Researcher: The target is a DUF4258 domain-containing protein from Planctomycetota, possibly just one domain of it, and the binder is a 72-residue minibinder.

Target sequence: MATRDEVVGFLSLFKGCLMLERYDVRDREKNRQALIDLDIAPQERREVLLGLEPEDYVAGPKPDDTDHTKDVWEFGTSLEGTEVYVKLRVVKDPNKSTVYRALVWSFHPAEYPMDYPLRGGGS

Starting binder: NLSELERIFIEFLIIILRQFGGDPEEAKEFIKELMNDENVSDELREIVKIFEKMLAKRMGFDEFIKLLKKLQ

The two are predicted to dock like this:
Amino acid sequence: MATRDEVVGFLSLFKGCLMLERYDVRDREKNRQALIDLDIAPQERREVLLGLEPEDYVAGPKPDDTDHTKDVWEFGTSLEGTEVYVKLRVVKDPNKSTVYRALVWSFHPAEYPMDYPLRGGGS
Amino acid sequence: NLSELERIFIEFLIIILRQFGGDPEEAKEFIKELMNDENVSDELREIVKIFEKMLAKRMGFDEFIKLLKKLQ
């Protein structure tokens, strides 16, 4: 489990990549269907991602279930009453070692309840 | 006053520069690439120019980070 400072650092790195348009959303059915189900455009998804906060942290860095050599970070957010599952990576561009890219691995309605370890409700 | 996006971008740059381990040549190369990047908005490009000038002044890395954090 990451500390709050580690989550803040990851989010800053991730959001910087978004601001530079150095990101990709994985082309898969769940991600495509999510835009329809949530009734949002890709630009609105970008704005939702730019708005992630440390309190939205769920888990990570941890190995991805489908590629155990890749670490992912999991977040959850709410969009008009729907809980949205978000799985992210930030990697160095293989062609430019000084350039980072963000990868949006998952962005779709949550299929299971999520826990938010950085929320202050447990004080 | 800095916008929220400007504050996030400054923190992003600080994180990247720290990953260079204080190596001034990698930092200069990174900043040079950002100066030529067409996706950098005019607002963010002004921040990149400030970083470039601070690197050129031989400001110590810790002093530079402290100054930037005060702006946030």

What is the site like?

Modeller: It is a largely nonpolar patch, formed by the target's helical Gly9, Leu13, Gly16, Met19 and Leu20 and by Tyr100 on a strand, with Arg22, Lys96 and Thr98 in bordering loops. The binder's first helix covers the patch, and its second runs past Thr98. All structures and outcomes here are computed rather than measured, with binding judged from models of the complex.

Researcher: How does a mutant with Glu11Asp and Ile16Phe, both in the binder's first helix, compare with the start?

Modeller: It ranks far lower. Originally Glu11 grazes target Ser12 and Ile16 rests against target Tyr100, but the mutant cannot be placed reliably. A rigid ring may crowd position 16, though the shortened acid could also contribute.

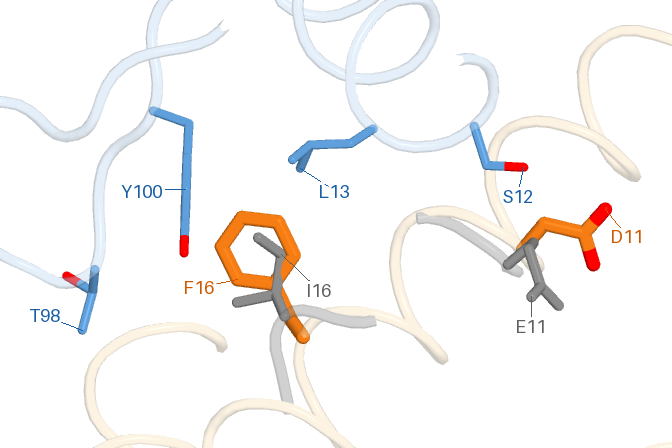
Ile16Phe and Glu11Asp, with old side chains in gray, new ones in orange, and target Ser12, Leu13, Thr98 and Tyr100 in blue. In every panel, a dashed line is a polar contact in that particular model; the description keeps to bonds found in a majority of the models.

Researcher: What about Ile16Met, with Pro24Tyr in the second helix?

Modeller: That is a better predicted binder and becomes the current lead. Met16 keeps the contact with target Tyr100, while neither residue at 24 steadily touches the target. Binder Glu33 gains a salt bridge to target Lys96, and binder Asn39 a hydrogen bond to the backbone of target Leu20, although binder Phe9 leaves that leucine. Flexible methionine may fit better, or removing proline may help the helix.

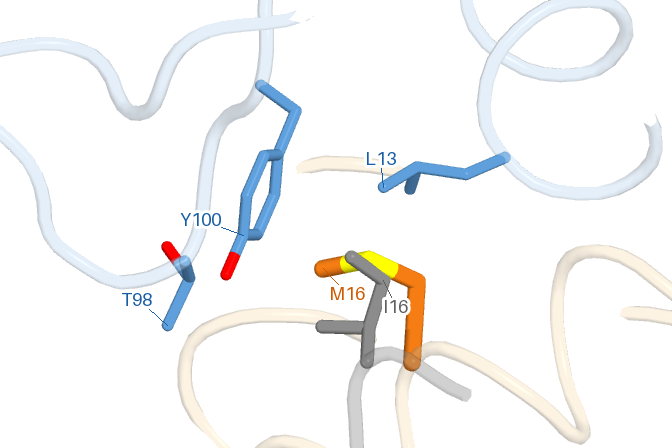
Ile16Met beside target Leu13, Thr98 and Tyr100.

Researcher: And Phe12Leu in the first helix with Glu29Tyr in the second?

Modeller: The calculation strongly disfavors it. Phe12 spans target Leu13, Gly16 and Leu20, and Glu29 only brushes target Thr98; the mutant has no dependable placement. Leucine may be too small to fill the space over the glycine, which lacks a side chain.

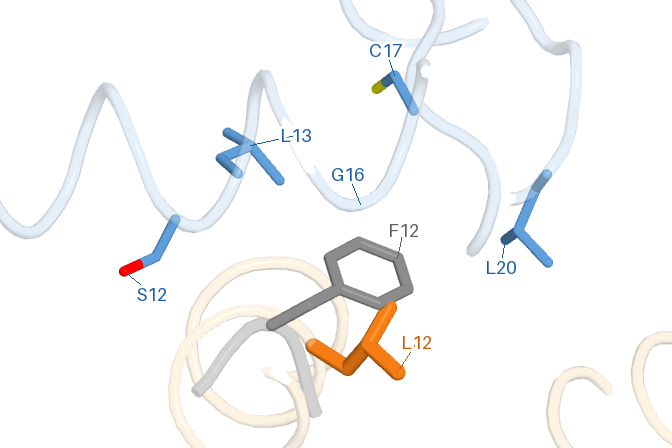
Phe12Leu near target Leu13, Gly16 and Leu20.

Researcher: How do Leu5Tyr, Glu11Ala and Met16Trp fare, all along the first helix?

Modeller: Together they rank much lower. In the current lead, Leu5 meets target Met19, Glu11 skims target Ser12 and Met16 lies against target Tyr100. The mutant's position is uncertain, perhaps because two large rings overfill spaces suited to slimmer chains.

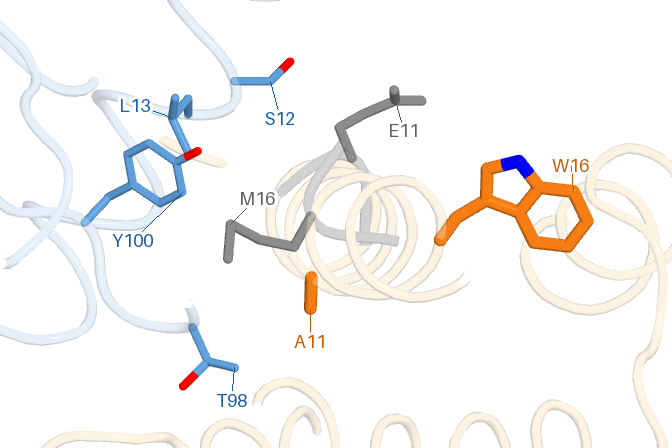
Met16Trp and Glu11Ala with target Ser12, Leu13, Thr98 and Tyr100.

Researcher: What of Phe12Tyr, with Glu33Asp and Leu34Arg in the second helix?

Modeller: It is a far poorer predicted binder. No trustworthy arrangement replaces Phe12's fit over the target helix, Glu33's bonds to target Lys96 and Thr98, or Leu34's contact with target Leu20. Arginine would put a charge against that nonpolar leucine, a plausible cause that this mutant does not isolate.

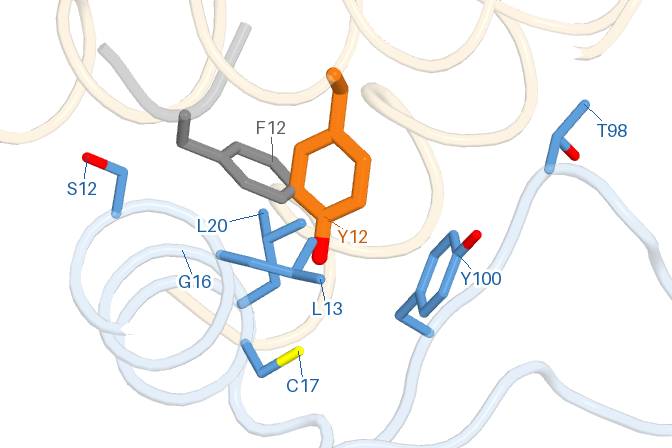
Phe12Tyr among target Leu13, Gly16, Leu20 and Tyr100.

Researcher: Suppose Phe12Leu comes with Phe20Leu, farther along the same helix?

Modeller: That ranks far below the current lead. The rings covering target Gly16 and Thr98, respectively, both go, and the docking becomes unreliable. Both mutants with Leu12 fare badly, suggesting that this position needs a ring, although each carries another replacement.

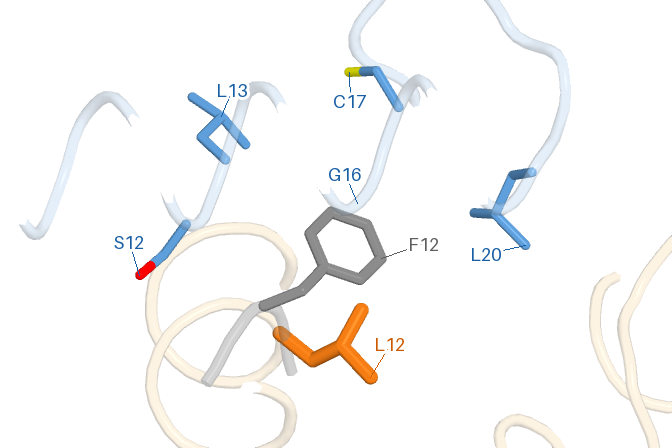
Phe12Leu facing target Leu13, Gly16 and Leu20.

Researcher: And Leu5Met with Phe12Tyr?

Modeller: The calculation favors this pair, and both carry forward. Met5 keeps the contact with target Met19, Tyr12 covers target Leu13, Gly16 and Leu20 as phenylalanine did, and binder Ile15 now also meets target Ser12. Since tyrosine is accommodated here, the earlier Tyr12 mutant probably suffers from its accompanying replacements.

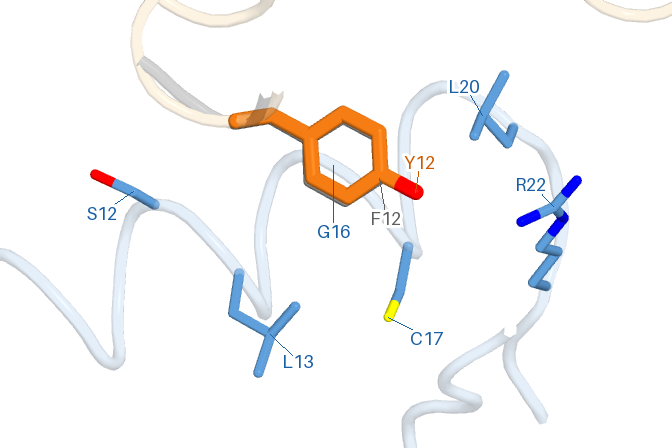
Phe12Tyr with target Leu13, Gly16, Leu20 and Arg22.

Researcher: What happens with Gln19Ile in the first helix, plus Glu26Leu and Glu33Asp in the second?

Modeller: The mutant ranks higher and takes over as the current lead. Position 19 trades a hydrogen bond to target Tyr100 for nonpolar contact with that ring and target Leu13, which may suit this greasy patch. Position 26 gives up a hydrogen bond to target Ser97 and now only grazes that loop. Asp33 preserves the bonds to target Lys96 and Thr98, pointing further to Leu34Arg as the earlier problem. Binder Glu4 also comes near target Glu53, a possible repulsion.

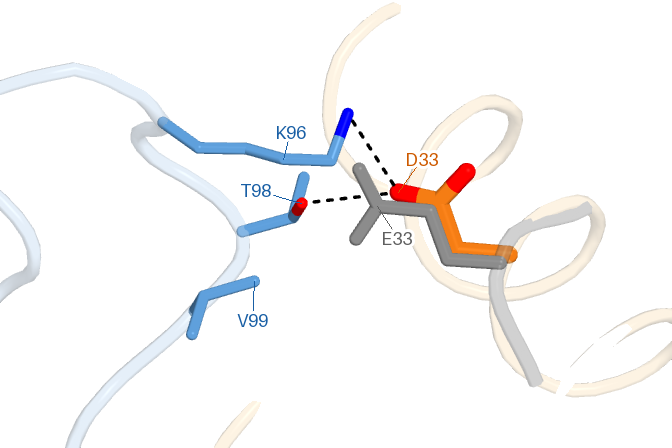
Glu33Asp beside target Lys96, Thr98 and Val99.

Researcher: How about the second-helix neighbors Glu29Tyr and Phe30Met?

Modeller: They make a much poorer predicted binder. In the current lead, both positions lean on target Thr98, and Glu29 forms a salt bridge with target Lys96. The mutant finds no convincing fit, possibly through losing the charge, the ring at 30, or both.

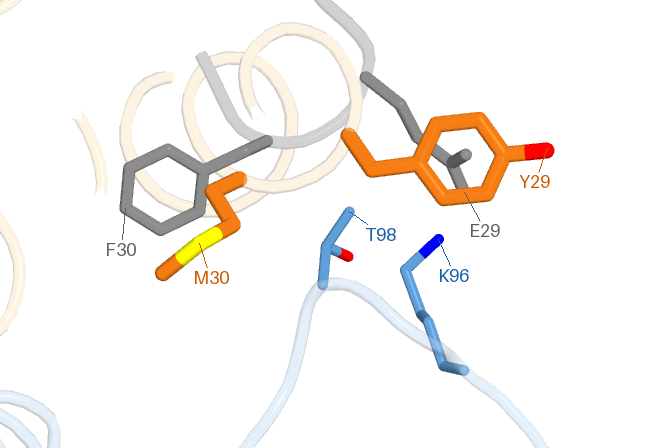
Glu29Tyr and Phe30Met near target Lys96 and Thr98.

Researcher: What do Phe9Trp and Ile15Val do in the first helix?

Modeller: They are heavily disfavored by the calculation. Phe9 touches target Met19, and Ile15 reaches across target Gly9, Ser12 and Leu13; the new contacts cannot be assigned reliably. Tryptophan may be too bulky, or valine too short.

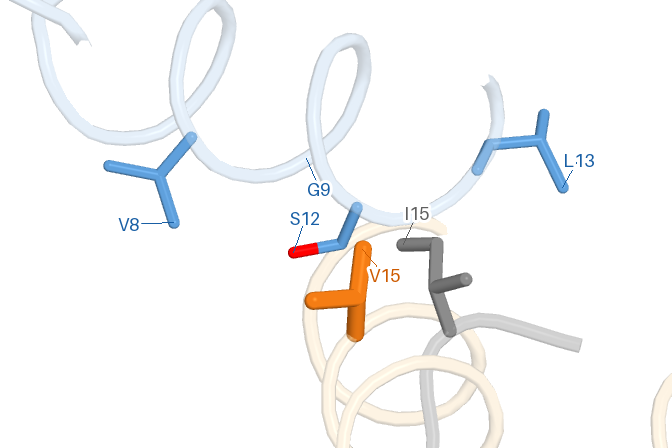
Ile15Val opposite target Gly9, Ser12 and Leu13.

Researcher: And Leu26His with Asp37Ile, in the loop after the second helix?

Modeller: This mutant ranks far lower. Leu26 only skims target Ser97 and Thr98, whereas Asp37 forms a salt bridge with target Arg22. Isoleucine cannot pair with that charge, making it the likelier cause, but the mutant's complex is too uncertain to tell.

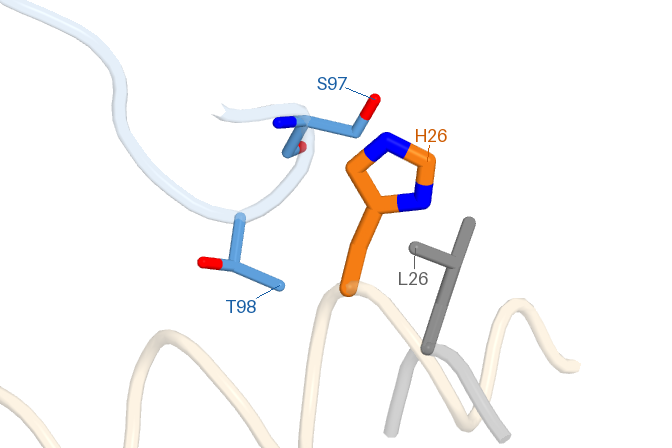
Leu26His beside target Ser97 and Thr98.

Researcher: What about Glu11Asn, with Ile31Val in the second helix?

Modeller: It is a better predicted binder, so both replacements join the current lead. Asn11 grazes target Ser12 just as glutamate did, and position 31 has no steady target contact either way. The contacts do not explain the gain.

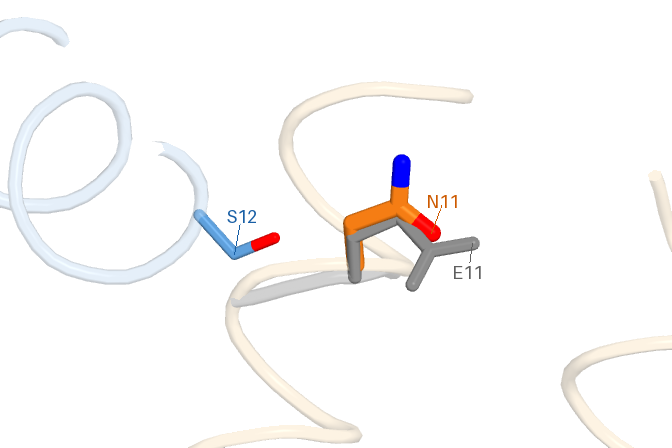
Glu11Asn next to target Ser12.

Researcher: How does the first helix take Phe9His and Ile19Thr?

Modeller: The calculation strongly disfavors them. Phe9 against target Met19 and Ile19 against target Leu13 and Tyr100 are nonpolar pairings. Smaller, more polar side chains probably cover those surfaces poorly, and no clear docking emerges.

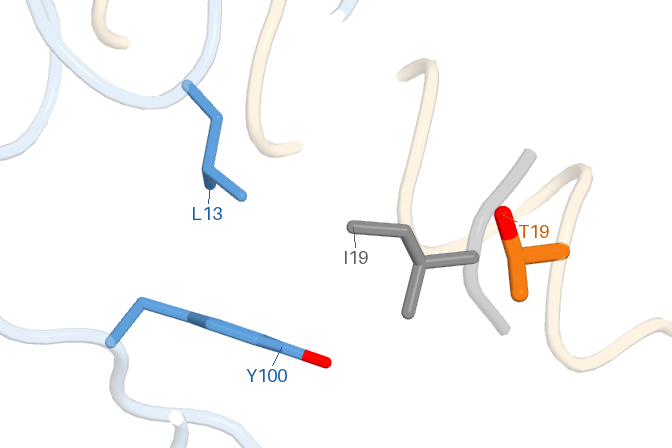
Ile19Thr with target Leu13 and Tyr100.

Researcher: And Tyr12Ser with Met16Val?

Modeller: That ranks much lower. Tyr12 covers target Leu13, Gly16 and Leu20, while Met16 reaches target Thr98 and Tyr100. Shortening both would probably hollow out the middle of the interface, consistent with the mutant's unresolved placement.

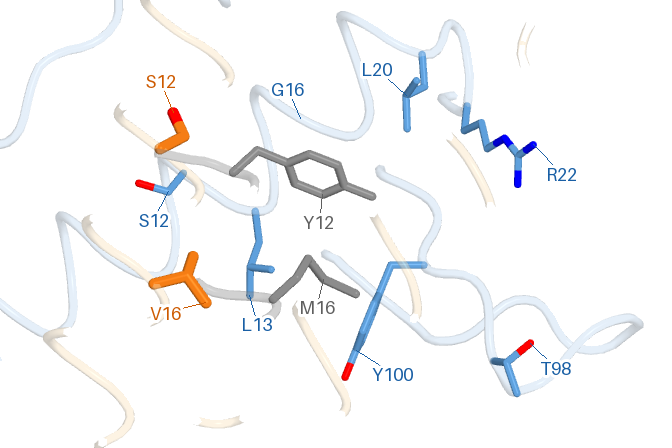
Tyr12Ser and Met16Val among target Leu13, Gly16, Leu20, Thr98 and Tyr100.

Researcher: What comes of Phe30Glu and Asp33Asn?

Modeller: A far poorer predicted binder results. Position 30 leaves target Thr98 for a salt bridge with target Arg22. Asn33 keeps the hydrogen bond to Thr98 but, being neutral, loses the salt bridge to target Lys96. Binder Tyr12 gains a hydrogen bond to Arg22, and binder Leu26 settles against Thr98. These additions apparently cannot repay the lost ring and charge pair.

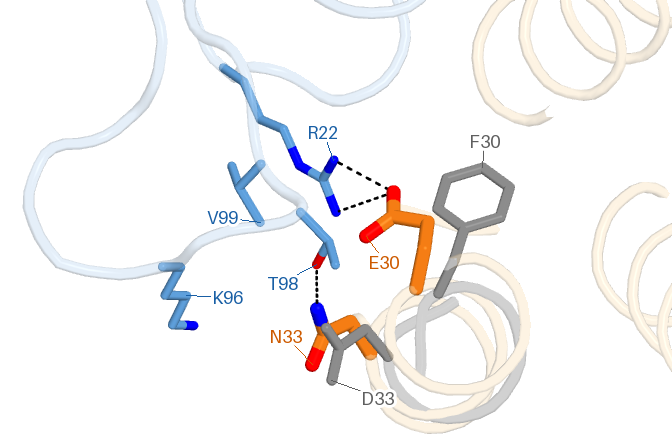
Asp33Asn and Phe30Glu with target Arg22, Lys96 and Thr98.

Researcher: How do Arg7Met and Met16Ile compare, both in the first helix?

Modeller: They rank far below the current lead. Neither residue at 7 steadily touches the target. Ile16 keeps target Tyr100 but exchanges Thr98 for Leu13, while binder Ile19 loses that leucine and binder Ile15 loses target Ser12. Binder Glu4 does move away from target Glu53. Branched isoleucine may disturb its neighbors, which fits the earlier gain with methionine, though losing Arg7 could matter too.

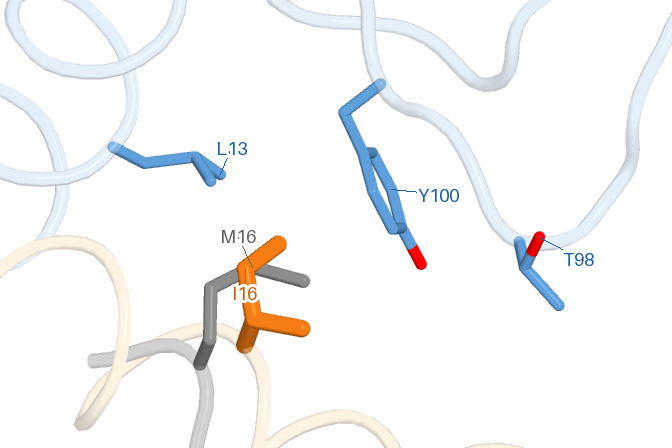
Met16Ile near target Leu13, Thr98 and Tyr100.

Researcher: And Met5Trp with Ile8Glu, early in that helix?

Modeller: The pair is sharply disfavored by the calculation. Met5 and Ile8 both rest on target Met19, with Ile8 also against target Lys15, while the mutant has no reliable fit. Although glutamate might pair with lysine, charge and extra bulk probably suit the methionine surface poorly.

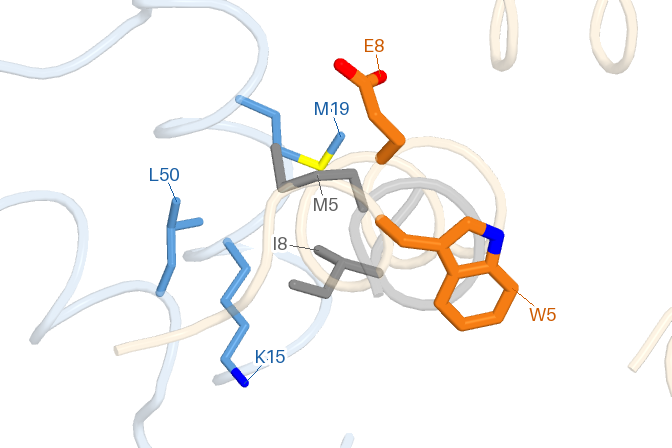
Ile8Glu and Met5Trp beside target Lys15, Met19 and Leu50.

Researcher: Which design ranks highest overall?

Modeller: The one carrying Leu5Met, Glu11Asn, Phe12Tyr, Ile16Met, Gln19Ile, Pro24Tyr, Glu26Leu, Ile31Val and Glu33Asp. It ranks far higher than the start, and its interface is predicted with confidence.

Final binder: NLSEMERIFINYLIIMLRIFGGDYELAKEFVKDLMNDENVSDELREIVKIFEKMLAKRMGFDEFIKLLKKLQ

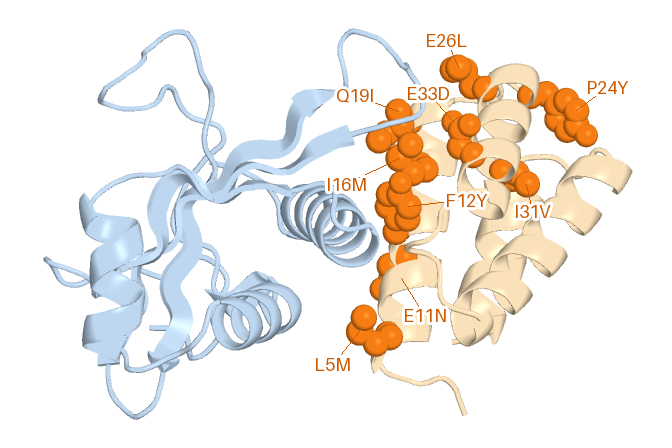
The final complex, with the target pale blue, the binder pale orange and side chains that differ from the start as orange spheres.

Researcher: So what does this target want from a binder?

Modeller: The predictions favor a nonpolar face on the first helix. It has an aromatic ring at 12 over target Gly16, flexible methionine at 16 against target Tyr100, and isoleucines at 15 and 19 around target Leu13. Binder Met5, Ile8 and Phe9, with Leu44 from the third helix, surround target Met19. Binder Leu34 covers target Leu20, and phenylalanines at 20 and 30 meet target Thr98. At the rim, acids at 33 and 37 pair with target Lys96 and Arg22.

The calculation disfavors mutants that shrink position 12, put large rings at 5 or 16, add charge or polarity to the nonpolar face, or remove those rim acids. Every mutant combines replacements, so each single-position preference remains an inference.